# Shaping an antibody Fv against a response regulator receiver protein

The target, a response regulator receiver protein from Cytophagales: MDSNESLSIFIVDDDLFCQNLYEQFIRNLGYTNITLFSDGQECLNRLTDQPDVILLDYRMEPLDGLDVLRKIKRFNPDIYLVVISGQDDLQVAVDALKYGAFDYIIKGQNDFEKIESVLKKIQNVMALLQQRPRGRWQKLLTMLGAI

The starting Fv: VH: DVQLQESGPSLVKPSQTLSLTCSVTGDSIKNNYVSWIRKFPGNRLEYMGYVINEKVYNYNPSLKSRISITRDTSKNQYYLDLNSVTTEDTATYYCANIYFNYWGQGTLVTVSA VL: DIVLTQSPATLSVTPGNSVSLSCRASQSIRNNLHWYQQKSHESPRLLIKAASTLESGIPSRFSGSGSGTDFTLSINSVETEDFGMYFCQQTFTGNLTFGGGTKLEIK

Here is the predicted structure of the unmutated complex.
Amino acid sequence: MDSNESLSIFIVDDDLFCQNLYEQFIRNLGYTNITLFSDGQECLNRLTDQPDVILLDYRMEPLDGLDVLRKIKRFNPDIYLVVISGQDDLQVAVDALKYGAFDYIIKGQNDFEKIESVLKKIQNVMALLQQRPRGRWQKLLTMLGAI
Amino acid sequence: DVQLQESGPSLVKPSQTLSLTCSVTGDSIKNNYVSWIRKFPGNRLEYMGYVINEKVYNYNPSLKSRISITRDTSKNQYYLDLNSVTTEDTATYYCANIYFNYWGQGTLVTVSA
Amino acid sequence: DIVLTQSPATLSVTPGNSVSLSCRASQSIRNNLHWYQQKSHESPRLLIKAASTLESGIPSRFSGSGSGTDFTLSINSVETEDFGMYFCQQTFTGNLTFGGGTKLEIK
Repeated sequence: MDSNESLSIFIVDDDLFCQNLYEQFIRNLGYTNITLFSDGQECLNRLTDQPDVILLDYRMEPLDGLDVLRKIKRFNPDIYLVVISGQDDLQVAVDALKYGAFDYIIKGQNDFEKIESVLKKIQNVMALLQQRPRGRWQKLLTMLGAI
Repeated sequence: DVQLQESGPSLVKPSQTLSLTCSVTGDSIKNNYVSWIRKFPGNRLEYMGYVINEKVYNYNPSLKSRISITRDTSKNQYYLDLNSVTTEDTATYYCANIYFNYWGQGTLVTVSA
Repeated sequence: DIVLTQSPATLSVTPGNSVSLSCRASQSIRNNLHWYQQKSHESPRLLIKAASTLESGIPSRFSGSGSGTDFTLSINSVETEDFGMYFCQQTFTGNLTFGGGTKLEIK
């Protein structure tokens, strides 16, 4: 019963009250591989840990969440990046999705249900991708000595 | 519209347990997480703690030995228990949602003999 | 704990004039500062979140600014319904704290 332990989640929010709230909620859902950052640059320095999911607060200092988002997607576009914002602003949502966010969640608007839902969606997508080995034809060609 | 309302005794004797209820109406119970805050005479506000569910909660360290915050989802109610009260616990007690944009009306609790 | 110091303790103003209220944090809290209004016999009302973001339904004469340790709530052209207490609150640490408040009263 360790399937949820394999999903590596970064939570990036310099509001520690909110950060602790999300961590406790996500742990209660059964996810155990959680790393917290109160600093966007520290998160960027740890991307080599290859997190599966980043929950990213949109407004942070000194780097705002949009700058951090762009840098994350440049480093590894396969990271599932979920932007969480205290702003109910359509342009913020559009910009986040335009720059490759997997989802956008507004604090206080069903955000706990949406966090649960998005983590389940990501976990399901990753499970499906693991059933489709990308290197299967390369493996076969290697075994047959063609390459 | 979410509405929160505090209820409980207005007078509690020293050394007893202060017990308050926060009732939530007007919205889905999934979105009705509660923090407790109190306001002392002299207008000082103090965060007391929050509860998300039975397992996920956070308490002000200064109250950690005396406080318990719980909920009953079937009644859509949240509970504050504060043990071993003194006259210094006299305050107006509020419940609010976790983002502090919805507050109850507050209830004054006086601790005296 | 992070101490929030509000000044002045009392501010007297004639309606129509503009005012600024100060909140200073004992250490940097970046932009994790929120402003509340509390009128007599009412509950606190969230005005500004994250230093500068106006809460939905709050009149645009309210604005917030600052980051780090120094924060300001500004009320442009004070109206009679604006009199009351104003509190700042920080969420930078897991133990939330409030400022001591500023009373805005009619001159």

Numbering is sequential along each chain; residues marked VH or VL are the binder's, and all others the target's. Every structure and binding effect here is computed, not measured.

The site is a hydrophobic helical surface formed by Phe17, Leu21, Phe25 and Phe112, covered mainly by VH. Asn20, Gln24 and Asn28 make a polar rim, while VL faces loops carrying the acidic Asp14, Asp15 and Glu61. Each variant is compared with the reference, the best design so far.

## 1. VH I98Y + VL L96V

This variant should bind less avidly than the starting Fv, which remains the reference. VH Ile98 and VL Leu96 both lie against Phe17; neither replacement holds that contact, and the pose changes. Tyrosine may be too bulky and valine too short, though their effects cannot be separated.

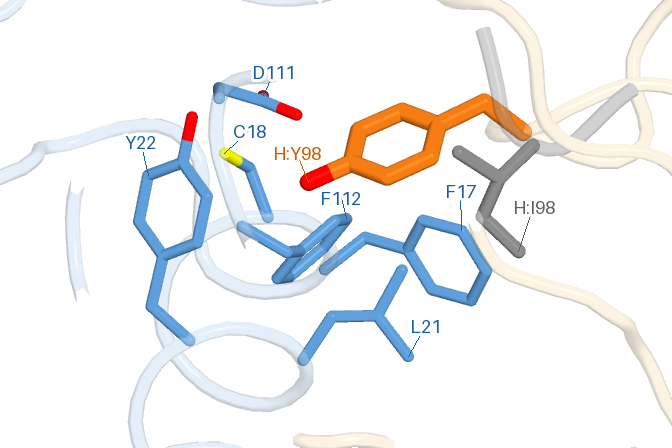
VH I98Y near Phe17, Leu21 and Phe112, with the old side chain gray, the new one orange and target residues blue. The close-ups each come from a single predicted structure, whose polar contacts are dashed; the discussion ignores those that don't recur across predictions.

## 2. VH V56I + VL G94V

Predicted binding goes up with this pair, and both edits are carried forward. VH Ile56 rests on Gln24 and Asn28 as valine did. VL Val94 packs against Leu16 and Asn20, which glycine only grazed, plausibly burying more surface. VH Tyr50 also gains a hydrogen bond to Asn20, and VL Thr91 gains packing against Phe17.

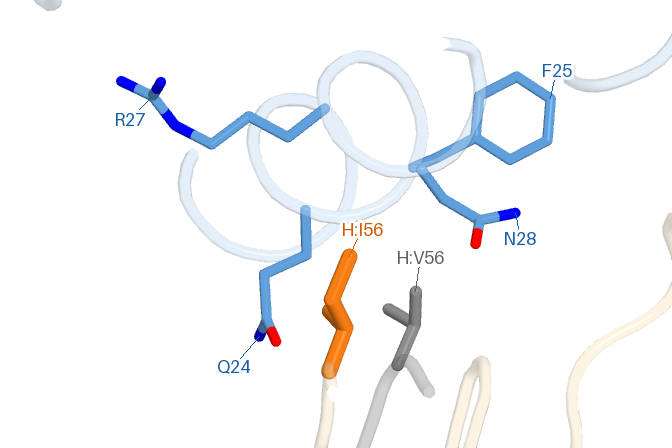
VH V56I beside Gln24 and Asn28.

## 3. VH Y33F + VH Y57G + VL R30S

With these edits, the Fv is expected to bind more tightly, and it becomes the reference. VH Phe33 covers Phe25 and Phe112 without needing the hydroxyl. VH Tyr57 hardly reached Gln24, whereas glycine hydrogen-bonds to it through the backbone, perhaps thanks to its flexibility. VL Ser30 gives up arginine's salt bridge with Asp14 and bond to the Ser38 backbone, but hydrogen-bonds to Asp14.

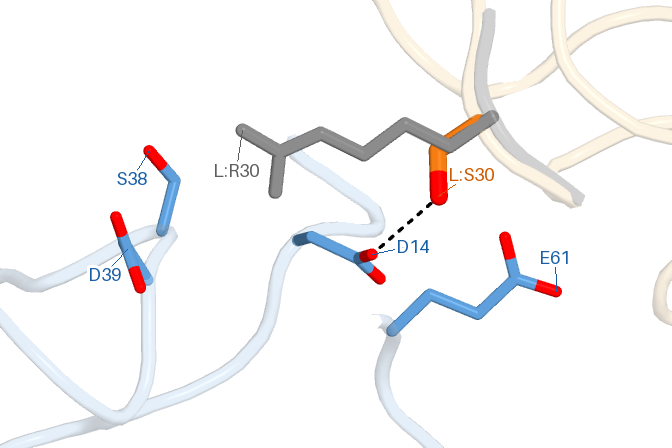
VL R30S with Asp14, Ser38 and Glu61.

## 4. VH F33L + VH Y50L + VL T91Y

The predicted effect of this trio is strongly unfavorable. VH Leu33 loses Phe25, and VH Leu50 keeps its packing but cannot make tyrosine's hydrogen bonds to Asn20 and Gln24. VL Tyr91 leans on Asp15 instead of hydrogen-bonding to it, and loses the backbone bond to Leu16. The pose shifts, so the damage is probably distributed.

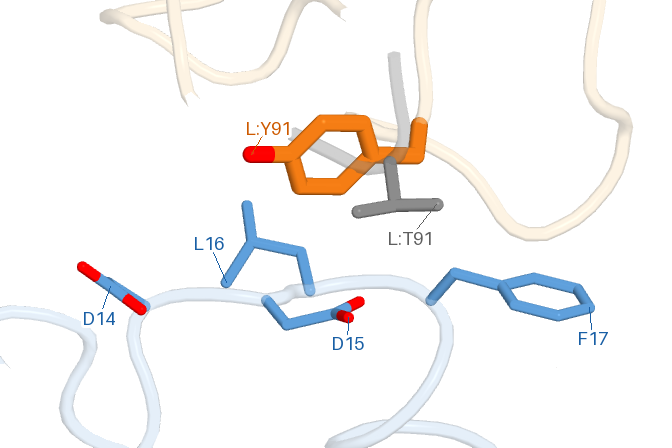
VL T91Y with Asp15, Leu16 and Phe17.

## 5. VH Y50F + VH F100E + VL L96I

This variant should bind far less avidly than the reference. All three original residues touch Phe17. The variant cannot be placed reliably, so its contacts are unknown, but a carboxylate beside that ring and the loss of the VH Tyr50 hydroxyl are both plausible costs.

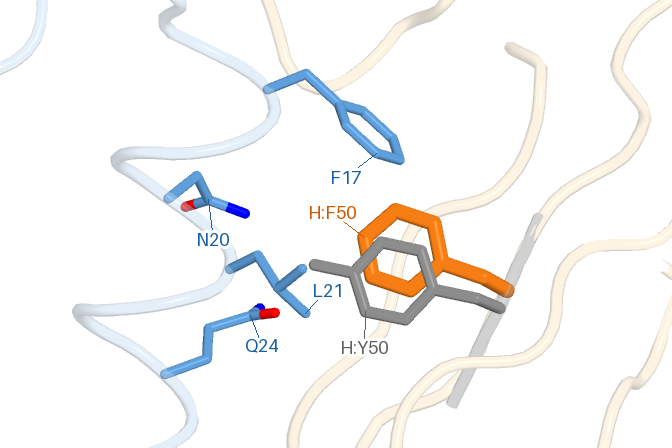
VH Y50F, laid onto the earlier design's pose, near Phe17, Asn20, Leu21 and Gln24.

## 6. VH F33W + VH Y99F

Modelled binding goes down with this pair. VH Trp33 adds Leu21 to its contacts, but VH Ile52 leaves Phe25. VH Phe99 finds new packing against Cys18 and Leu21 while losing tyrosine's hydrogen bonds to Tyr22 and Asp111. The extra nonpolar contact apparently does not repay these losses.

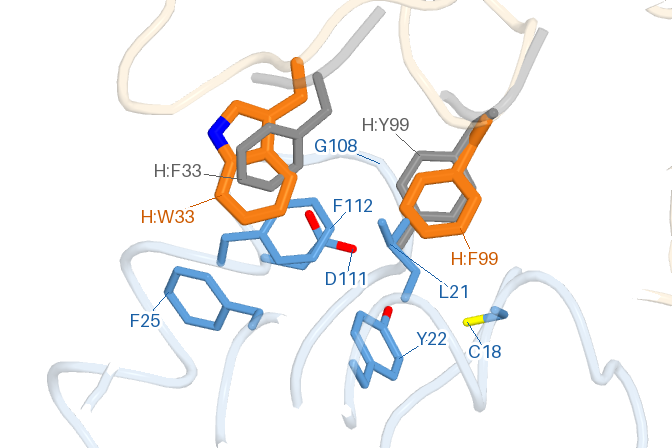
VH Y99F + VH F33W among Tyr22, Phe25, Asp111 and Phe112.

## 7. VH F33M + VL F92L

With these edits, the Fv is expected to bind much less tightly. VH Met33 still meets Phe25 and Phe112, and VL residue 92 stays marginal. The bonds from VL Ser30 to Asp14 and VL Thr91 to Leu16 disappear. Losing aromatic packing may also matter, but the contacts only partly explain so large a drop.

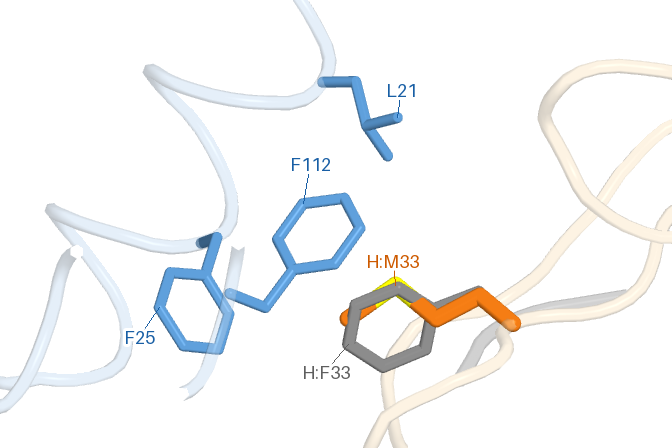
VH F33M with Leu21, Phe25 and Phe112.

## 8. VH I52L + VH I56H + VL T91Y

The computed effect of this combination is strongly unfavorable. VH Leu52 loses Leu21, VH His56 loses Asn28, and VL Tyr91 merely rests on Asp15, with none of threonine's hydrogen bonds. VH Tyr47 and VH Phe100 also come off Phe17, suggesting that the disruption reaches the core.

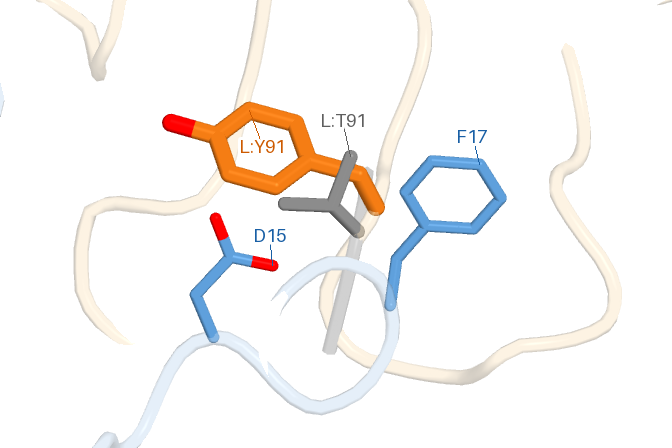
VL T91Y beside Asp15 and Phe17.

## 9. VH F33Y + VH G57F

This variant should bind far less avidly than the reference. VH Tyr33 keeps the same partners, but VH Phe57 forfeits glycine's backbone bond to Gln24. Packing is also lost between VH Ile52 and Phe25, and between VL Thr91 and Phe17. This nearly reverses the VH edits of variant 3, suggesting that at least one of them matters.

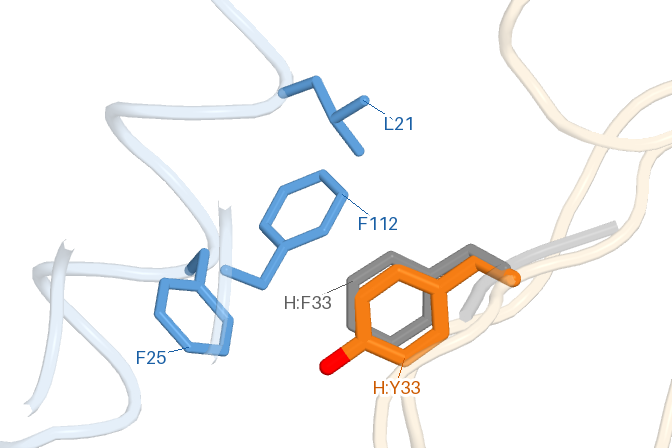
VH F33Y with Leu21, Phe25 and Phe112.

## 10. VH I98V + VL T91S

Predicted binding is essentially flat with this pair, so the reference stands. VH Val98 still touches Phe17, Leu21 and Phe112. VL Ser91 stops packing against Phe17 but preserves the hydrogen bond to Asp15 and the backbone bonds to Leu16 and Phe17. Each position can apparently spare a methyl group.

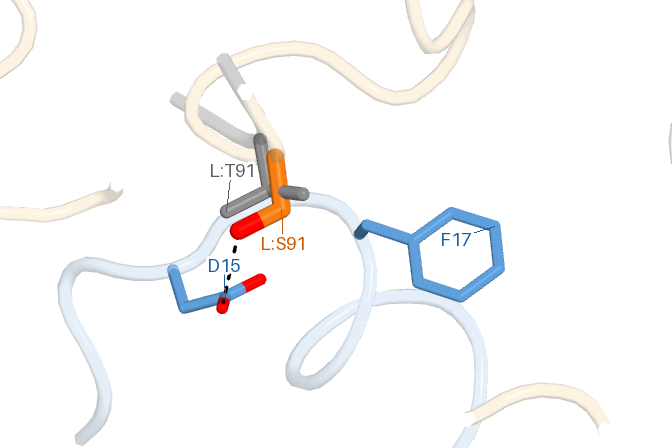
VL T91S beside Asp15 and Phe17.

## 11. VL T53Y + VL T91N

With these edits, the Fv is expected to bind less tightly. VL Tyr53 settles against Arg59, which threonine only brushed. VL Asn91 still bonds to Asp15 but loses the Leu16 backbone bond, and neither it nor VH Phe100 packs against Phe17. Satisfying Asp15 alone seems insufficient.

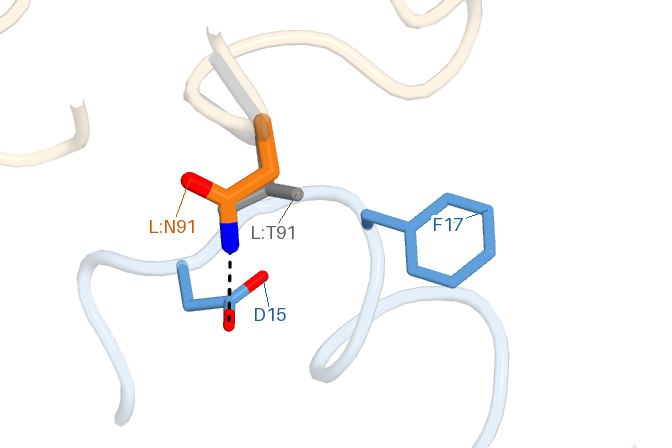
VL T91N beside Asp15 and Phe17.

## 12. VH G57N + VL K49Y

The predicted effect of this pair is strongly unfavorable. VH Asn57 loses glycine's bond to Gln24, and VL Tyr49 only skims Gly86, whose backbone accepted a hydrogen bond from lysine. Either uncompensated loss could be responsible.

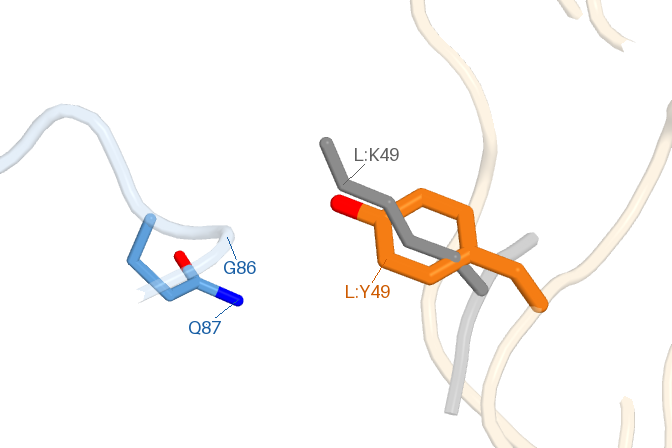
VL K49Y near Gly86 and Gln87.

## 13. VH Y50H + VL T91Y + VL F92M

This variant should bind far less avidly than the reference. No trustworthy pose emerges, so new contacts cannot explain the result. VL Phe92 is peripheral, whereas VH Tyr50 and VL Thr91 each combine hydrogen bonding with packing against Phe17, making their replacement the likelier cause.

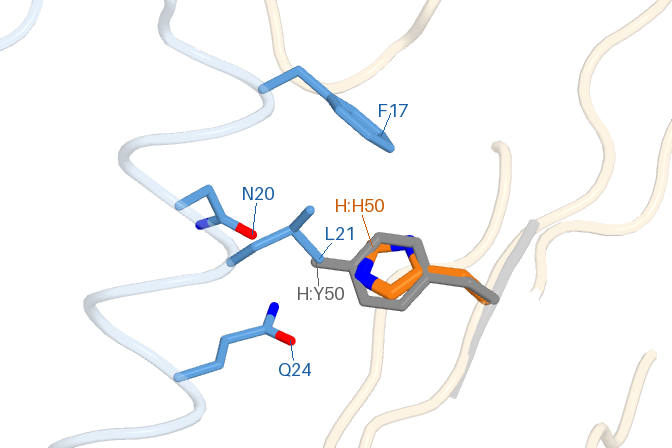
VH Y50H with Phe17, Asn20, Leu21 and Gln24.

## 14. VH I98L + VL S30D

Modelled binding falls sharply with this pair. VH Leu98 retains Leu21 but loses Phe17 and Phe112; since valine keeps all three, beta-branching may be what fits here. VL Asp30 replaces a hydrogen bond to Asp14 with a nearby negative charge, probably a repulsive one.

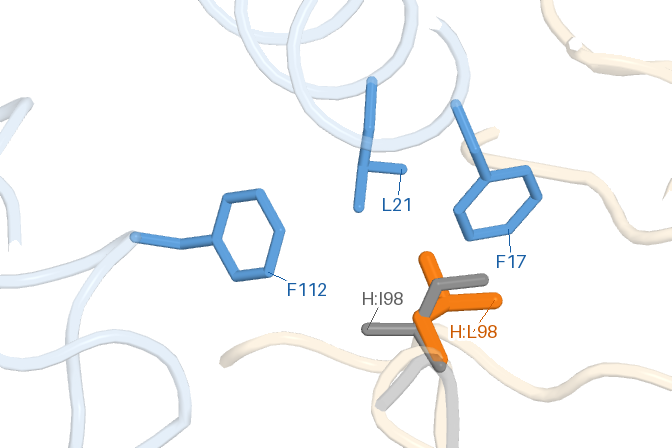
VH I98L with Phe17, Leu21 and Phe112.

## 15. VL N31S + VL F92G

With these edits, the Fv is expected to bind more tightly, and both are kept. VL Ser31 hydrogen-bonds to Glu61, where asparagine simply packed. VL Gly92 sheds a ring that scarcely met the target, and VL Asn32 gains a hydrogen bond to Asp14. Smaller residues may let VL fit the acidic loops better.

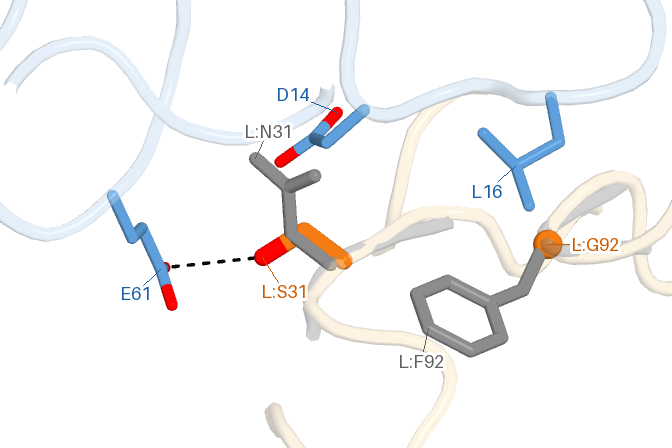
VL N31S + VL F92G near Asp14, Leu16 and Glu61.

## What the target wants

The best design overall is variant 15: VH: DVQLQESGPSLVKPSQTLSLTCSVTGDSIKNNFVSWIRKFPGNRLEYMGYVINEKIGNYNPSLKSRISITRDTSKNQYYLDLNSVTTEDTATYYCANIYFNYWGQGTLVTVSA VL: DIVLTQSPATLSVTPGNSVSLSCRASQSISSNLHWYQQKSHESPRLLIKAASTLESGIPSRFSGSGSGTDFTLSINSVETEDFGMYFCQQTGTVNLTFGGGTKLEIK

It carries VH Y33F + V56I + Y57G and VL R30S + N31S + F92G + G94V, and is predicted to bind far better than the start, with a confidently modelled interface.

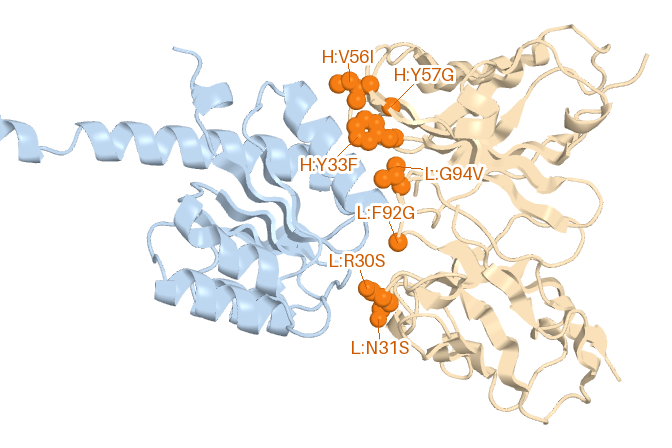
The final complex, with the target pale blue, the binder pale orange and side chains that differ from the start as orange spheres.

Because edits always come in groups, preferences at single positions are inferences. Over the hydrophobic helices, the predictions favor shape over bulk: VH Phe33 against Phe25 and Phe112, VH Ile52 against Leu21 and Phe25, and isoleucine or valine at VH 98. Phe17 is best kept enclosed by VH Tyr47, VH Tyr50, VH Phe100 and VL Leu96.

Around that core, they favor the hydroxyls of VH Tyr50 for Gln24 and VH Tyr99 for Tyr22 and Asp111, with modest hydrophobes at VH 56 and VL 94. Glycine is preferred at VH 57, although its bond to Gln24 is not among the final contacts. Along the loops, they favor threonine or serine at VL 91, serines at VL 30 and 31, VL Asn32, VL Gly92, and VL Lys49 reaching Gly86.

The predictions argue against tyrosine at VL 91, acidic side chains near Asp14 or Phe17, and trading hydrogen bonds for extra bulk.